Nanobody variants against a bacterial nuclear transport factor 2 family protein

A glutamate stands out from a β-strand of the target, a bacterial protein of the nuclear transport factor 2 family, and offers its carboxylate to the second binding loop (CDR2) of a nanobody. The sheet around it mixes charged, polar and aliphatic side chains. All structures and outcomes described here are computed rather than measured, and real binding may differ.

Target sequence: MKTLEQQIQDLTDREEIKELTAHYAHGVARGEGAKVAALFTDDGIFINRLNPNDPPQVVRGRAELDKFYGAIKRNTAVPCIHNHLINLAGDEATGTCSIEVRITRNKRSMIGSGYYEDHFRRENGRWKFVERNCTFFHFVPLLEGWAEKAAGTA

Starting nanobody sequence: QVQLVESGGGMVQPGGSLRLSCAASGFTFSIHSMSWVRRAPGKGPEWVSYISFSGHTTIYADSVKGRFTISRDNAKNTLYLQMNSLKPEDTALYYCARGNIFKNLKRAYWGQGTQVTVSS

The glutamate is target Glu117, which in the starting design accepts hydrogen bonds from binder Ser54 and His56. CDR1 lies against target Thr94, His119 and Glu131, and CDR3 reaches target Asp43 and Ile45. All mutations are in the binder, and each candidate is built on and compared with the best design so far.

The first candidate, Thr28→Met/Ile31→Leu in CDR1, is predicted to bind worse than the start. Binder Thr28 has no lasting contact with the target, while Ile31 rests on target Thr94. The variant cannot be placed on the target with confidence, so neither mutation can be singled out.

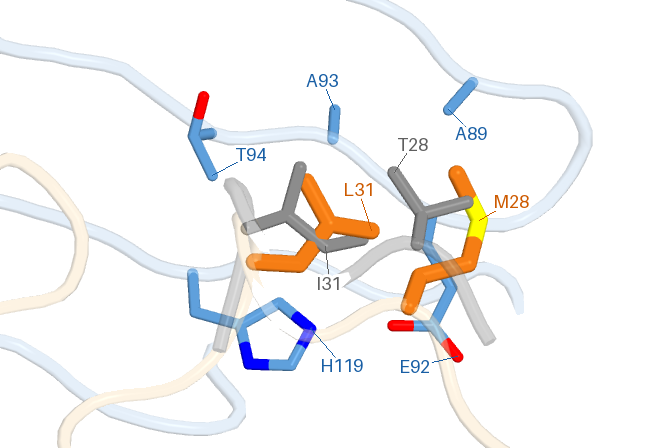
Thr28→Met/Ile31→Leu near target Glu92, Thr94 and His119, with old side chains gray, new ones orange and target residues blue. The close-ups each come from a single predicted structure, whose polar contacts are dashed; the text follows the consensus of the predictions, so the two can differ.

Ser33→His/Asn100→His, in CDR1 and CDR3, ranks far lower. In the start, binder Ser33 hydrogen-bonds to target Glu131 and binder Asn100 lies against target Ile45. No reliable binding mode emerges for the variant. An imidazole ring may be too bulky at either position, although the pair does not reveal which.

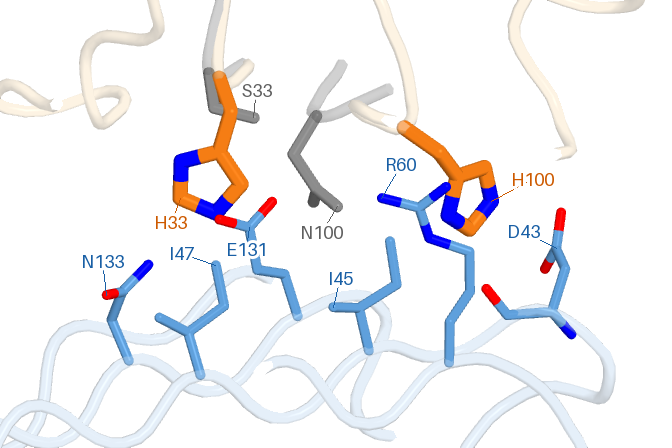
Ser33→His/Asn100→His, laid onto the earlier design's pose, near target Ile45 and Glu131.

Thr57→Trp in CDR2 is expected to hurt. The threonine only grazes target Arg49, Asn133 and Thr135, and a larger side chain could in principle fill the gap. With tryptophan, however, the nanobody's placement becomes uncertain, which suggests that this polar spot does not accommodate an indole.

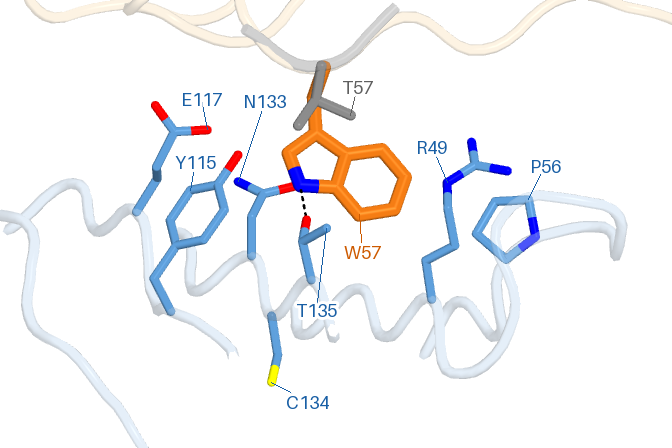
Thr57→Trp beside target Arg49, Asn133 and Thr135.

With Ile31→Leu/Ser54→Asn, in CDR1 and CDR2, predicted binding is about unchanged, and the start is retained. Leucine covers target Thr94 as isoleucine does, and asparagine preserves the serine's hydrogen bond to target Glu117. Binder Thr57 gains a bond to that glutamate while His56 loses one. Leu31 is tolerated here, which hints that Met28 is the liability in the first candidate.

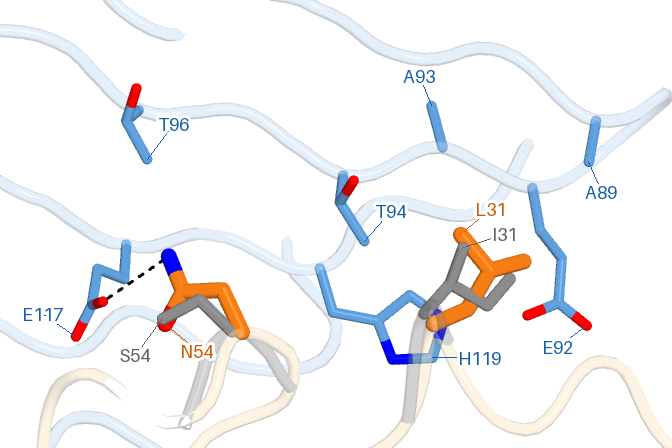
Ile31→Leu/Ser54→Asn with target Thr94, Glu117 and His119.

Phe53→Leu in CDR2 is computed to be unfavorable. The phenyl ring lies across target Thr94, Glu117 and Asp118, whereas the leucine variant has no well-defined position on the target. Both residues are hydrophobic, so the ring's broad, flat shape probably matters.

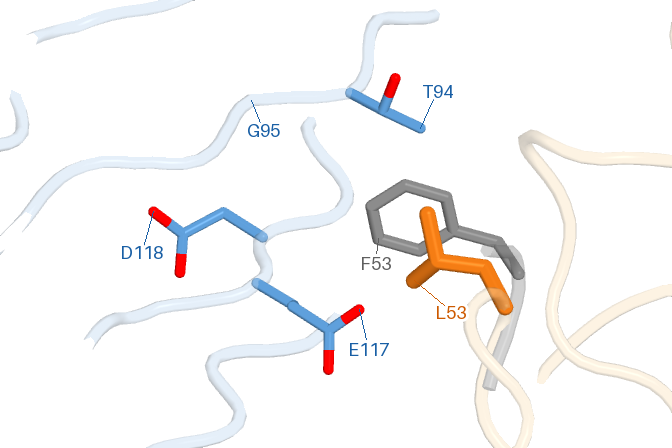
Phe53→Leu beside target Thr94, Gly95, Glu117 and Asp118.

The CDR2 pair Tyr50→Gln/Phe53→His is expected to give a weaker binder. Binder Tyr50 leans on target Ile47 and hydrogen-bonds to target Glu131 and Asn133, a combination that glutamine is unlikely to reproduce. Histidine puts a smaller, more polar ring where Phe53 meets target Thr94. Either change could be responsible, and the modelled complex is too uncertain to show new contacts.

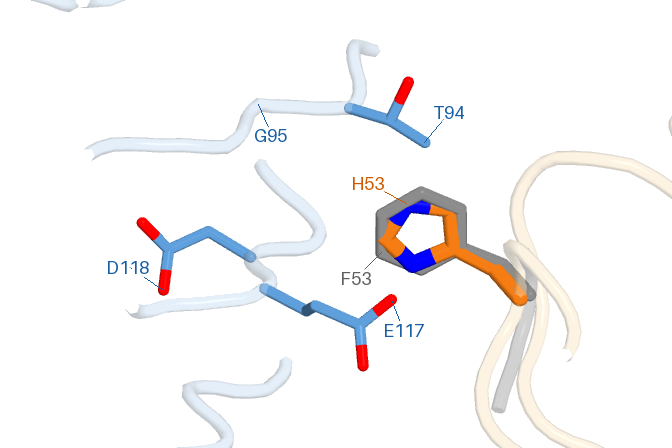
Phe53→His, from this pair, near target Thr94, Glu117 and Asp118.

Thr57→Ser/Arg107→Asn, in CDR2 and CDR3, is predicted to bind better and becomes the best design so far. Ser57 hydrogen-bonds to target Asn133, which threonine only brushes, perhaps because the hydroxyl turns more freely without the methyl group. Asn107 gives up the arginine's salt bridge to target Asp43 and finds no stable partner. Elsewhere, binder Ser52 replaces His56 in bonding to target Glu117, binder Asn100 gains a backbone hydrogen bond with target Arg60, and binder Lys103 forms a salt bridge with target Glu64. The gain cannot be assigned to one mutation, and both are carried forward.

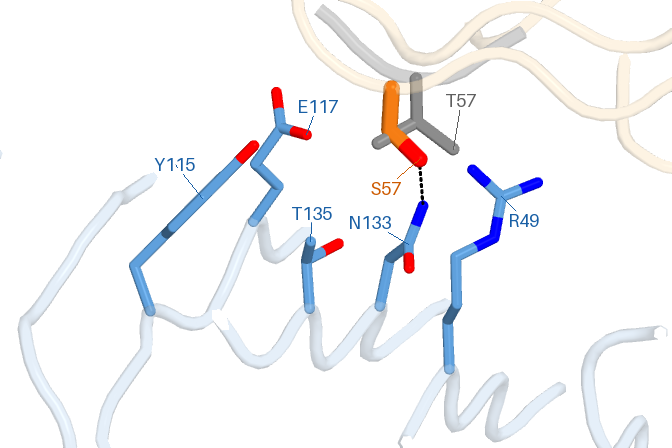
Thr57→Ser, from this pair, near target Glu117, Asn133 and Thr135.

Phe53→Tyr/Ser57→Asp in CDR2 is computed to be strongly unfavorable. Tyr53 stays on target Thr94 and Glu117 and adds a hydrogen bond to the backbone of target Gly95, though the packing against Asp118 is lost. Asp57 bonds to target Thr135 instead of Asn133 and brings its negative charge close to target Glu117. Repulsion between the carboxylates is a plausible cause, but the tyrosine may also contribute.

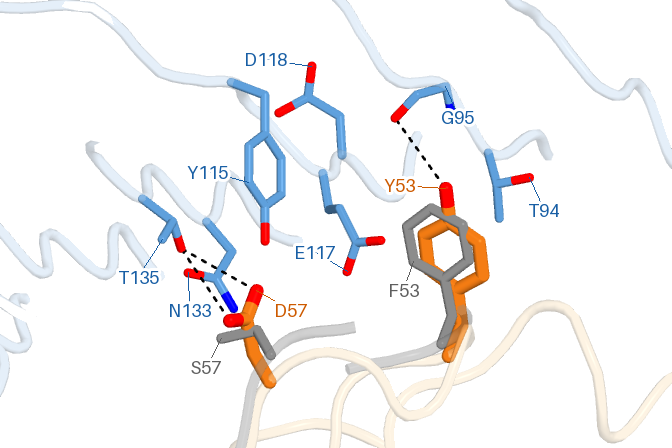
Phe53→Tyr/Ser57→Asp with target Gly95, Glu117, Asn133 and Thr135.

Ser57→Leu ranks lower. Leucine makes nonpolar contact with target Ile47, Arg49 and Asn133 but cannot keep the serine's hydrogen bond. Binder His56 returns to target Glu117 as Ser52 leaves it, and the backbone hydrogen bonds of binder Thr58 and Asn100, with target Arg49 and Arg60 respectively, disappear. The added packing seems not to repay these polar losses.

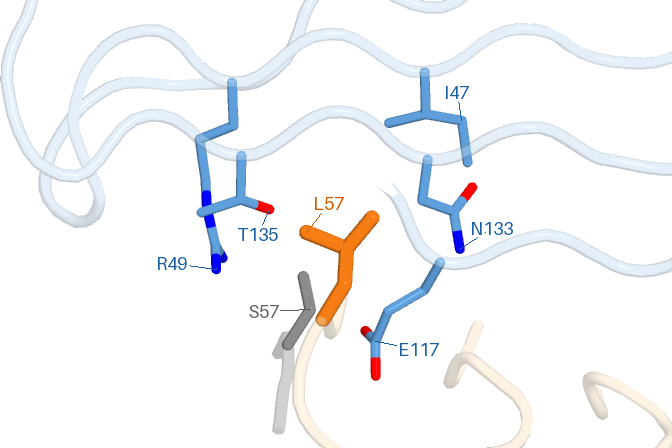
Ser57→Leu beside target Ile47, Arg49 and Asn133.

In CDR1, Ile31→His is expected to weaken binding. In the best design so far, isoleucine sits against target Glu92 and Thr94; histidine keeps Thr94 but exchanges Glu92 for target Asn87. A branched aliphatic group may fit this surface more closely than a flat, polar ring.

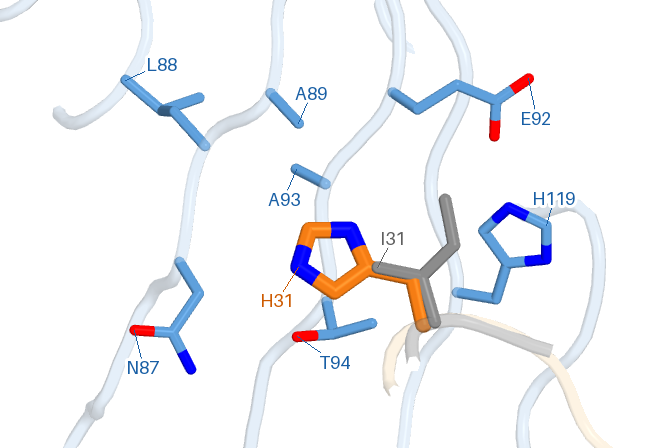
Ile31→His near target Asn87, Glu92 and Thr94.

Ser57→Lys is predicted to bind far worse. It removes the hydroxyl that bonds to target Asn133, and no dependable arrangement of the complex is found. A positive charge might seem suited to nearby target Glu117, but together with the tryptophan and leucine results, this points to limited room at binder position 57.

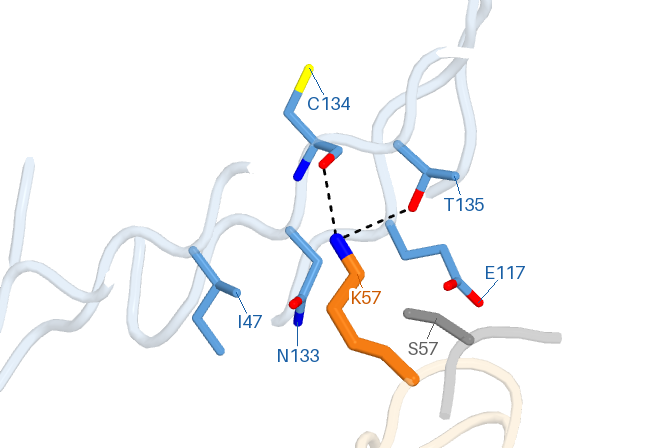
Ser57→Lys beside target Ile47, Glu117 and Asn133.

A much weaker binder is expected from Ile31→Asn/Ile59→Leu, in CDR1 and CDR2. Binder Ile31 contacts target Glu92 and Thr94, and binder Ile59 rests on target Pro56. The variant's docking is unresolved, so the cost could come from polarity at position 31, altered branching at 59, or both.

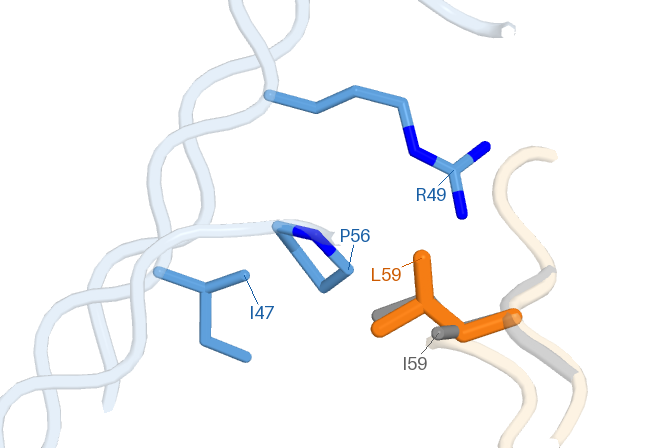
Ile59→Leu, with the variant laid onto the earlier design's pose, near target Ile47, Arg49 and Pro56.

Ile31→Arg ranks far below the best design so far. Although the isoleucine adjoins acidic target Glu92 as well as Thr94, the arginine variant yields no trustworthy complex in which to look for a salt bridge. As with histidine, the likely loss is compact nonpolar packing.

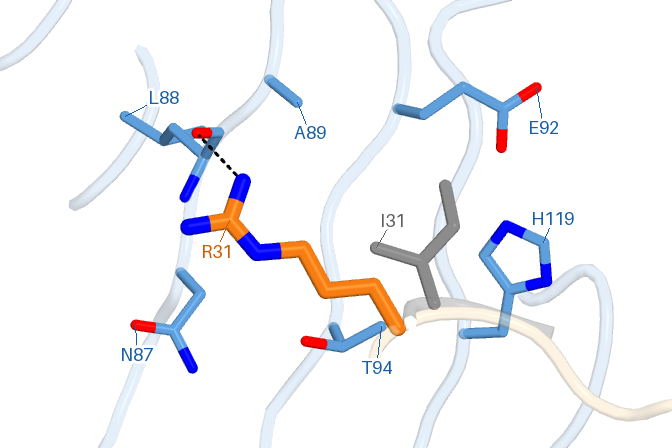
Ile31→Arg near target Glu92, Thr94 and His119.

His32→Tyr in CDR1 is expected to help and is carried forward. The histidine scarcely reaches target Glu92 and His119, whereas tyrosine hydrogen-bonds to the first and packs against the second. Its longer, hydroxyl-tipped side chain appears to span the gap. Binder Ile31 also gains contact with target His119, and binder Asn104 forms a hydrogen bond to target Asp43.

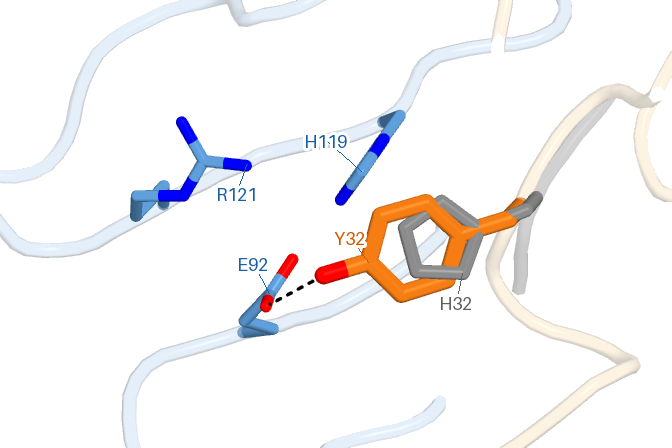
His32→Tyr with target Glu92, His119 and Arg121.

Ser52→Asn in CDR2 is computed to be favorable, giving a new best design so far. Both residues hydrogen-bond to target Glu117, but with asparagine present, binder His56 also bonds to and packs against that glutamate. The bond from binder Asn104 to target Asp43 is lost. The longer amide may let the loop settle more fully around the carboxylate.

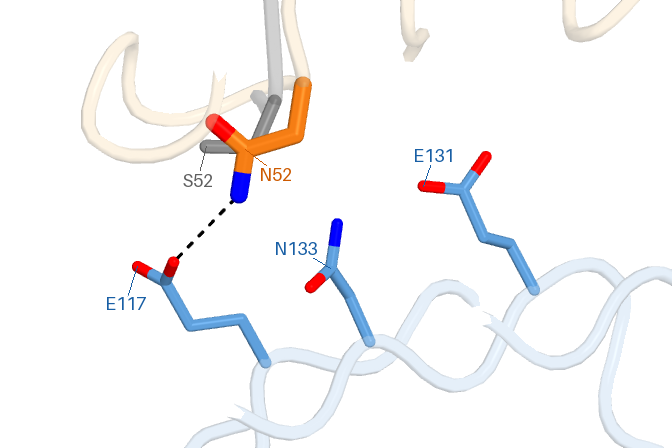
Ser52→Asn beside target Glu117, Glu131 and Asn133.

Ile101→Ala in CDR3 ranks about level and is not adopted. Either side chain merely skims target Arg60, so the isoleucine's extra carbons seem to add little to the interface.

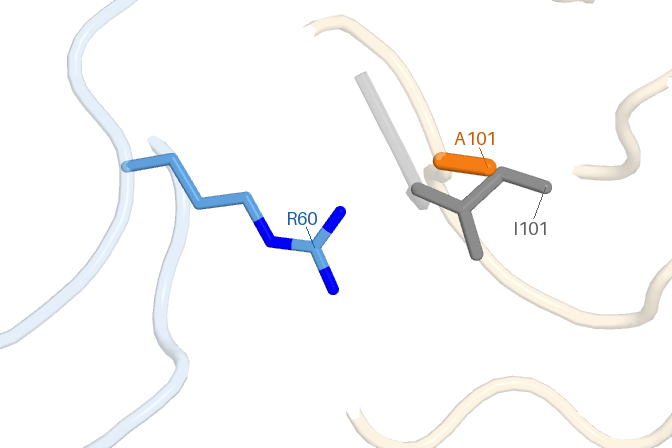
Ile101→Ala beside target Arg60.

The best design overall carries His32→Tyr/Ser52→Asn/Thr57→Ser/Arg107→Asn. It is predicted to bind far better than the start, and its interface is modelled with confidence.

Final nanobody sequence: QVQLVESGGGMVQPGGSLRLSCAASGFTFSIYSMSWVRRAPGKGPEWVSYINFSGHSTIYADSVKGRFTISRDNAKNTLYLQMNSLKPEDTALYYCARGNIFKNLKNAYWGQGTQVTVSS

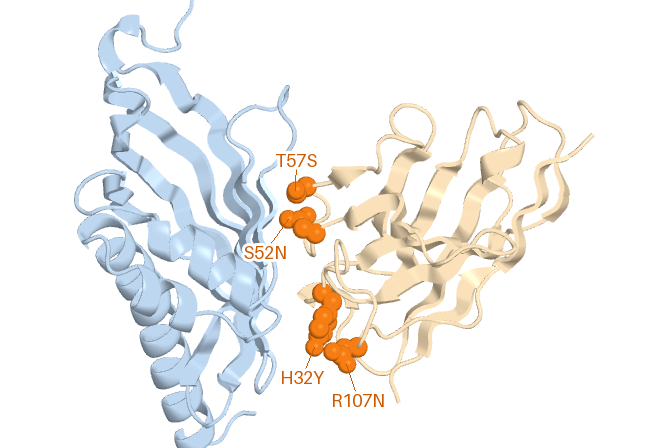
The whole final complex, with the target pale blue, the binder pale orange and side chains that differ from the start as orange spheres.

Against this target, the predictions favor neutral hydrogen-bond donors facing the sheet's glutamates. Binder Asn52, Ser54 and His56 surround target Glu117, binder Ser33, Tyr50 and Asn100 engage target Glu131, and binder Tyr32 reaches target Glu92 while resting on His119. Binder position 57 does best with a small, uncharged serine that bonds to target Asn133.

Around these polar contacts, the predictions favor an aliphatic residue at binder position 31 and phenylalanine at 53, both over target Thr94. Binder Tyr50 covers target Ile47, binder Ile59 meets target Pro56, and binder Phe102 lies on target Ile45 and Val58. The predictions disfavor bulky or charged residues at binder position 57, polar or charged ones at 31, and loss of the ring at 53; histidines at 33 and 100 fare poorly together. Despite the acidic surface, a positive charge at 31 or 57 is expected to hurt badly, which suggests that fit matters more there than charge.